The target, a bacterial PadR family transcription regulator: MDTKNDKWHTQLRKGTFELAILLLLKNDAMYGYQITKKLQEDSSFPIADGSIYPILRRMSANGWIGSFKEEHEGRSRKYYYLTDAGKEISEDRWNEFLTVYSFLNNLQAGGE

The starting binder, an antibody Fv: VH: EVTLKESGPALVKPTQTLTLTCTFSGFSLSGGSTIVGWIRQPPGKALEWLANILGLIRKYYNPSLKNRLTISKDTSKNQVVLTMTNMDPVDTATYYCARRANGYIAVWGQGTMVTVSS VL: DIQMTQSPSSLSASVGDRVTITCLASEDIDNQLAWYQQKPGKAPKLLIYAASNLQSGVPSRFSGSGSGTDYTLTISSLQPEDFATYYCQQYYTAFHTFGGGTKVEIK

Binder residues carry the prefix H: or L: for the heavy or light chain, and residues without a prefix belong to the target. Numbering runs sequentially along each chain rather than following an antibody scheme. Every structure here, and every gain, loss or lack of change, was computed rather than measured.

The site spanned target strands bearing Phe68, Lys69, Glu70, Tyr79 and Tyr81, a loop holding Asn27, Asp28 and Ala29, and helical residues including Asp84. In the starting design, the heavy chain reached the loop and Glu70 through CDR-H2, and Tyr81 through CDR-H1 and CDR-H3, with CDR-H3 also meeting Thr83 and Asp84. The light chain lay along Ser67, Phe68 and Lys69. Each mutant was made from, and compared with, the best design so far, called the baseline.

## Mutant 1: H:Arg58Asn

H:Arg58 in CDR-H2 formed salt bridges with Asp28 and Glu70, hydrogen-bonded to the Ala29 backbone, and lay against Ala29 and Tyr79. Replacing it with asparagine was expected to reduce affinity, so the baseline stood. The mutant could not be placed on the target with confidence, leaving its contacts unknown. A short, neutral amide probably could not stand in for a long cation spanning two acidic residues.

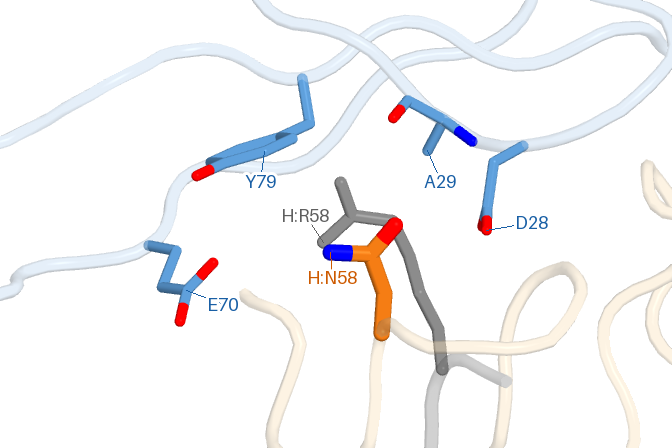
H:Arg58Asn with Asp28, Ala29, Glu70 and Tyr79, showing the old side chain in gray, the new one in orange and target residues in blue. Only one of the repeated predictions is pictured each time, with dashes for its possible hydrogen bonds; some don't hold up in repeat predictions, and the text doesn't count them.

## Mutant 2: H:Arg100Pro

This edit put proline into CDR-H3 in place of an arginine that had no lasting contact with the target. It was expected to enhance affinity and became part of the baseline. The proline made no stable contact either, so the contacts did not explain the gain. Because its ring restricts the backbone, proline may have favored a loop shape suited to binding.

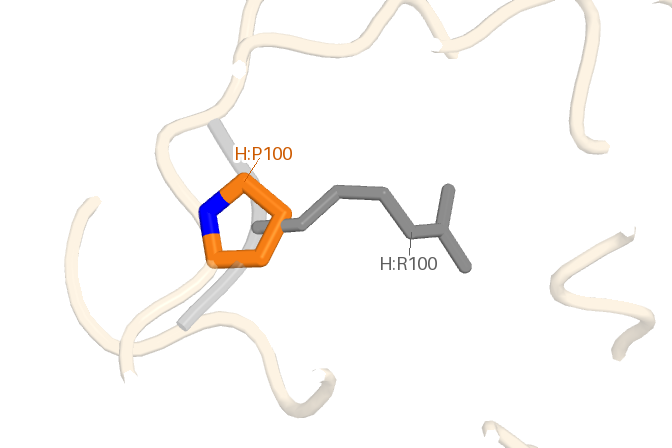
H:Arg100Pro, with no target residue near enough to be drawn.

## Mutant 3: L:Tyr92Asp

In CDR-L3, L:Tyr92 rested against Lys69, and their backbones shared a hydrogen bond. Aspartate here was expected to enhance affinity, and the edit was carried forward. The new residue kept both interactions and added a salt bridge to Lys69. The likely benefit was a complementary charge at a position that the backbone already held beside the lysine.

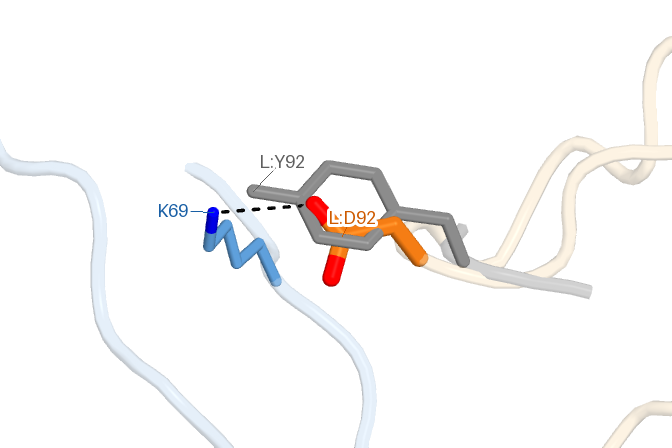
L:Tyr92Asp beside the target's Lys69.

## Mutant 4: H:Gly32Ala

H:Gly32 in CDR-H1 only grazed Lys26 and Asn27. Adding a methyl group left predicted affinity about the same, and the baseline kept glycine. The alanine did settle against Asn27, but such a small contact with a polar loop residue was presumably worth little.

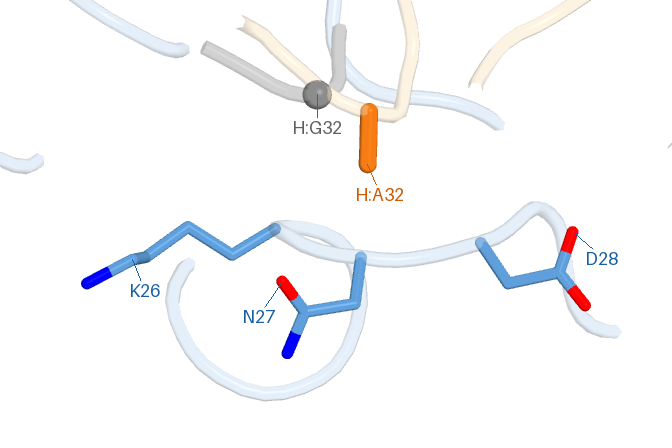
H:Gly32Ala with the target's Lys26, Asn27 and Asp28.

## Mutant 5: L:Thr93Ile

Isoleucine replaced a CDR-L3 threonine that lightly brushed Phe68 and Lys69. A reduction in affinity was expected, and the edit was dropped. The isoleucine packed against Lys69, so the contacts alone gave no reason for the loss. Possibly a larger, wholly nonpolar side chain suited this charged neighborhood less well than one with a hydroxyl.

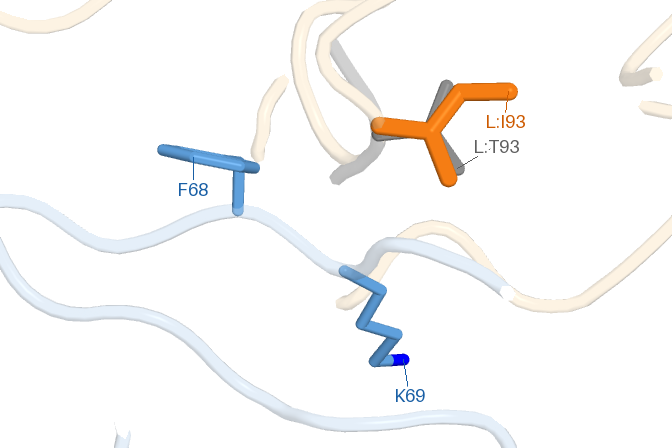
L:Thr93Ile next to the target's Phe68 and Lys69.

## Mutant 6: H:Tyr60Asp

H:Tyr60 in CDR-H2 lay against Phe68 and Glu70 and hydrogen-bonded to the latter. The change to aspartate was expected to reduce affinity, so tyrosine stayed. Those contacts gave way to a negative charge close to Glu70. H:Arg58 also lost its hold on Asp28 and the Ala29 backbone while gaining contact with Phe68, and H:Ser33 gained a backbone hydrogen bond with Lys26. Charge repulsion and the disturbed arginine probably outweighed these additions. The same substitution had met a lysine at L:92, but here it met another acid.

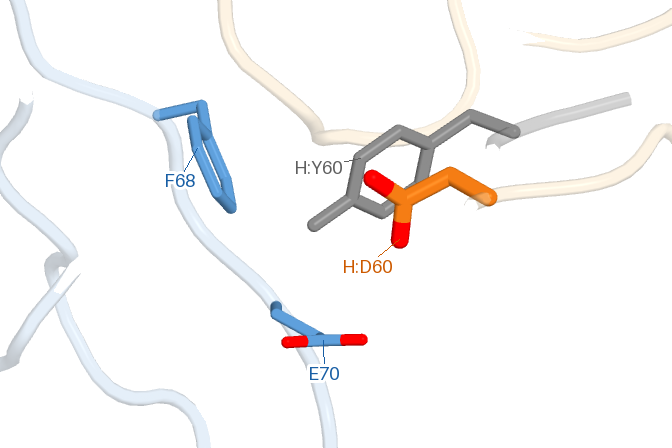
H:Tyr60Asp with the target's Phe68 and Glu70.

## Mutant 7: H:Arg58Ala

This edit cut H:Arg58 back to a methyl group, removing the side chain that bridged Asp28 and Glu70 and touched Ala29 and Tyr79. It was expected to reduce affinity sharply and was not kept. No reliable bound arrangement emerged, so there were no new contacts to interpret. By inference, alanine lacked the reach, charge and hydrogen-bond donors that this acidic patch called for.

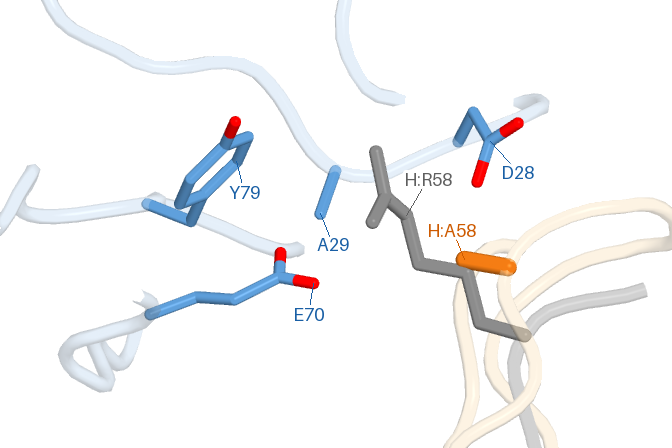
H:Arg58Ala among the target's Asp28, Ala29, Glu70 and Tyr79.

## Mutant 8: L:Ala94Met

L:Ala94 in CDR-L3 sat against Phe68. With methionine in its place, a large enhancement of affinity was expected, and this mutant became the baseline. The partner was still Phe68, but a long, flexible, nonpolar side chain could plausibly cover the ring more fully than a methyl group. Elsewhere, the H:Ser33 backbone gained a hydrogen bond with that of Lys26, the L:Asp28 backbone gained one to Lys69, and H:Tyr60 came off Phe68. Part of the benefit may therefore have come from a wider settling of the interface.

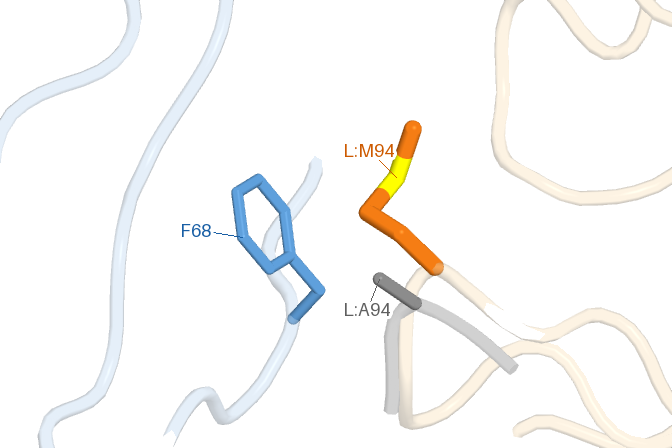
L:Ala94Met beside the target's Phe68.

## Mutant 9: H:Arg99Asn

H:Arg99 in CDR-H3 formed a salt bridge with Asp84. Exchanging it for asparagine was expected to leave affinity essentially unchanged, and the baseline retained arginine. The asparagine scarcely reached Asp84, which suggested that the bridge had added little. Charged groups give up favorable interactions with water when they pair, so the net return can be small.

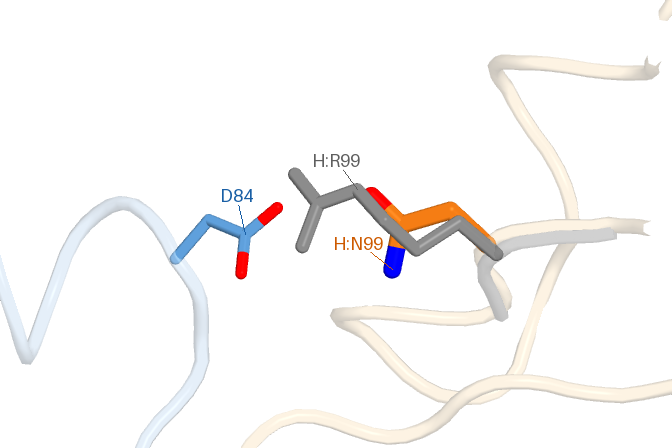
H:Arg99Asn with the target's Asp84.

## Mutant 10: H:Gly103Leu

Leucine replaced a CDR-H3 glycine whose backbone hydrogen-bonded to Tyr81. The edit was expected to reduce affinity and was set aside. Leucine packed against Phe68 and Tyr81, but the hydrogen bond disappeared, as did the contact of H:Leu54 with Tyr81 and the bond from the H:Ser28 backbone to Lys87. Making room for a bulky side chain probably spoiled the close approach that glycine allowed.

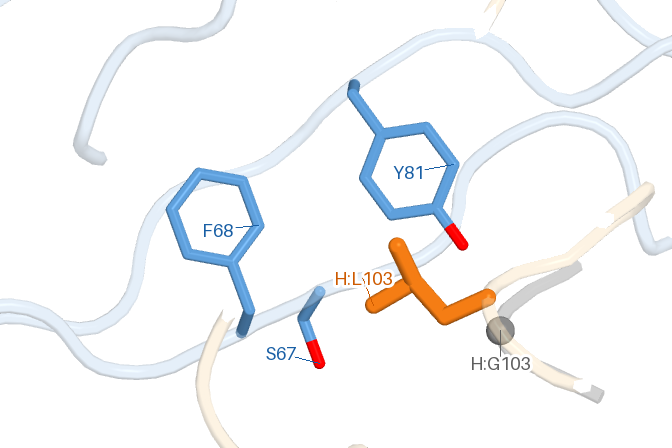
H:Gly103Leu with the target's Ser67, Phe68 and Tyr81.

## Mutant 11: H:Arg58Val

In the baseline, H:Arg58 still paired with Asp28 and Glu70 and contacted Ala29 and Tyr79. Reduced affinity was expected with valine, so arginine remained. Valine found no persistent partner on the target, and the contacts of H:Ser28 with Lys87 and H:Leu54 with Tyr81 were lost. Polar, small and branched nonpolar replacements had all fallen short, pointing to a need for arginine's length and positive charge.

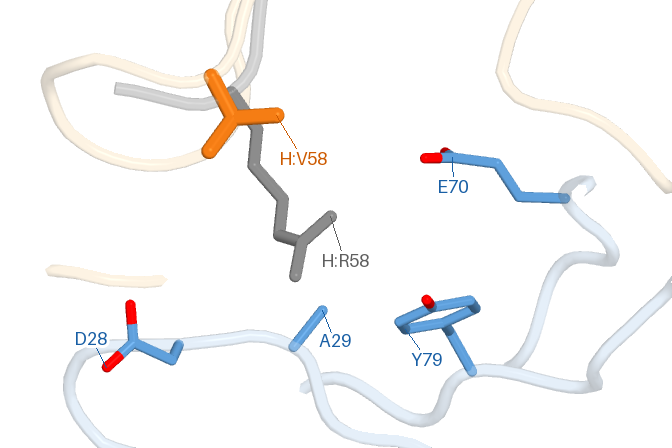
H:Arg58Val with the target's Asp28, Ala29, Glu70 and Tyr79.

## Mutant 12: L:Glu27Met

L:Glu27 in CDR-L1 made a salt bridge with Lys69. Methionine had no appreciable effect on expected affinity and was not adopted. It did not engage the target, and the neighboring L:Asp28 backbone lost its bond to Lys69. Since L:Asp92 already paired with that lysine, another acidic partner may have been redundant.

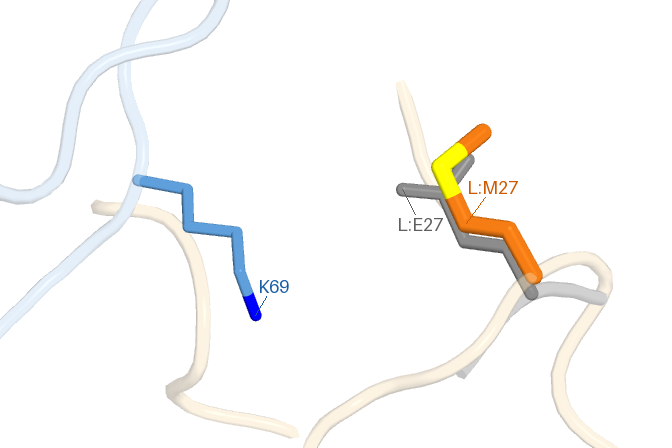
L:Glu27Met and the target's Lys69.

## Mutant 13: H:Phe27Met

This edit swapped a CDR-H1 phenylalanine, which leaned on Asp84, for methionine. Affinity was expected to hold roughly level, and the baseline did not change. The contact with Asp84 vanished, along with the H:Ser28 backbone bond to Lys87. An aromatic ring gains little hydrophobic benefit from a carboxylate, which may be why it was dispensable.

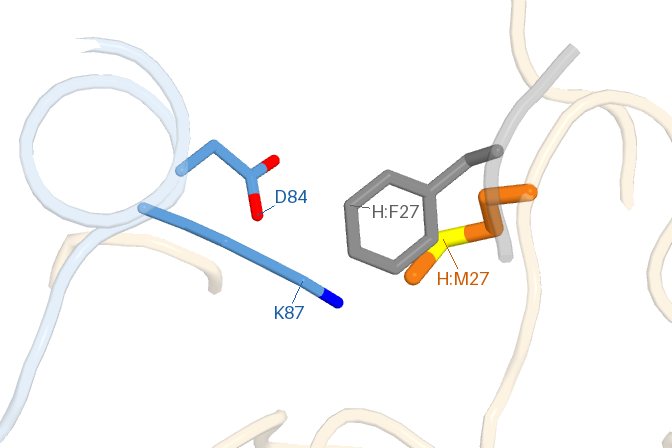
H:Phe27Met with the target's Asp84 and Lys87.

## Mutant 14: H:Ala101Gly

H:Ala101 in CDR-H3 also rested on Asp84. Removing its methyl group made little difference to predicted affinity, and alanine was retained. Glycine made only glancing contact with Tyr81 and Thr83. Together with the edits at H:99 and H:27, this suggested that no single contact with Asp84 carried much weight.

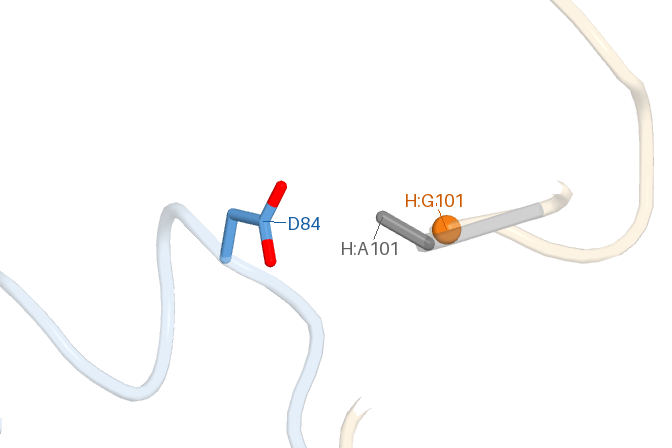
H:Ala101Gly near the target's Asp84.

## Mutant 15: H:Ser28Ile

H:Ser28 in CDR-H1 hydrogen-bonded through its backbone to Lys87. Isoleucine was expected neither to enhance nor to reduce affinity noticeably, so serine stayed. Only a faint contact with Lys87 remained. The bond thus seemed to matter little, making its loss an unlikely explanation for the outcomes of H:Gly103Leu and H:Arg58Val.

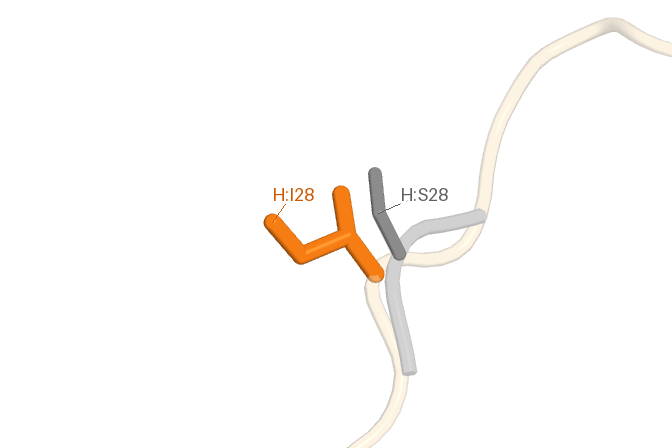
H:Ser28Ile, with no target residue within drawing range.

## Mutant 16: H:Gly31Ser

Serine replaced a CDR-H1 glycine that skimmed Lys26 and Asn27. Expected affinity was much as before, and the edit was not carried forward. The serine brushed the same residues and Lys87, while H:Ser28 lost its backbone bond to Lys87. This stretch of the loop appeared loosely enough engaged to tolerate small changes.

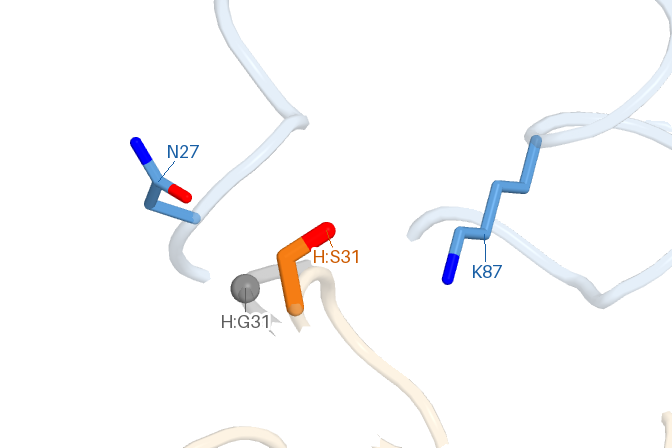
H:Gly31Ser with the target's Asn27 and Lys87.

## The resulting design and its interface

The best design overall was H:Arg100Pro + L:Tyr92Asp + L:Ala94Met. Together these edits were expected to enhance affinity greatly over the start, and the interface was modelled with confidence.

Its sequence: VH: EVTLKESGPALVKPTQTLTLTCTFSGFSLSGGSTIVGWIRQPPGKALEWLANILGLIRKYYNPSLKNRLTISKDTSKNQVVLTMTNMDPVDTATYYCARPANGYIAVWGQGTMVTVSS VL: DIQMTQSPSSLSASVGDRVTITCLASEDIDNQLAWYQQKPGKAPKLLIYAASNLQSGVPSRFSGSGSGTDYTLTISSLQPEDFATYYCQQYDTMFHTFGGGTKVEIK

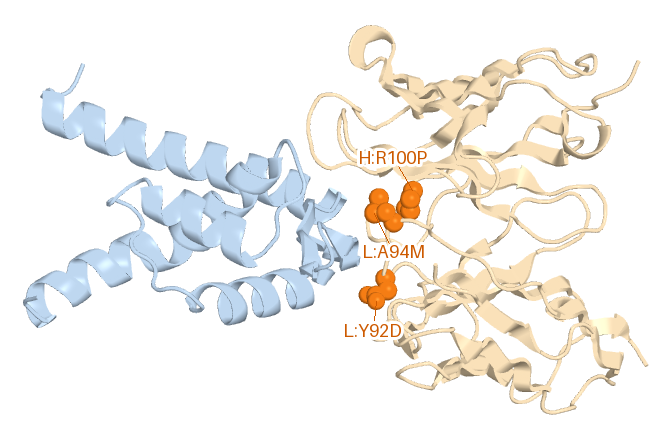
The whole final complex, with the target in pale blue, the binder in pale orange and side chains that differ from the start as orange spheres.

On the heavy chain, the predictions favored a long, positive side chain at H:58, where arginine joined Asp28 and Glu70, with tyrosine at H:60 hydrogen-bonding to Glu70. In CDR-H3 they preferred glycine at H:103, with its backbone bonded to Tyr81, and proline at H:100, perhaps for loop shape. On the light chain, they favored an acid at L:92 to pair with Lys69 and a long nonpolar side chain at L:94 against Phe68, where methionine gave the largest predicted gain.

They argued against shorter, neutral residues at H:58, a negative charge beside Glu70, bulk at H:103 and isoleucine in place of L:Thr93. Individual contacts with Asp84 and Lys87, the L:Glu27 salt bridge and the CDR-H1 edits that were tried mattered little. Overall, the predictions favored matching the charges of Asp28, Lys69 and Glu70 and covering Phe68 without crowding Tyr81.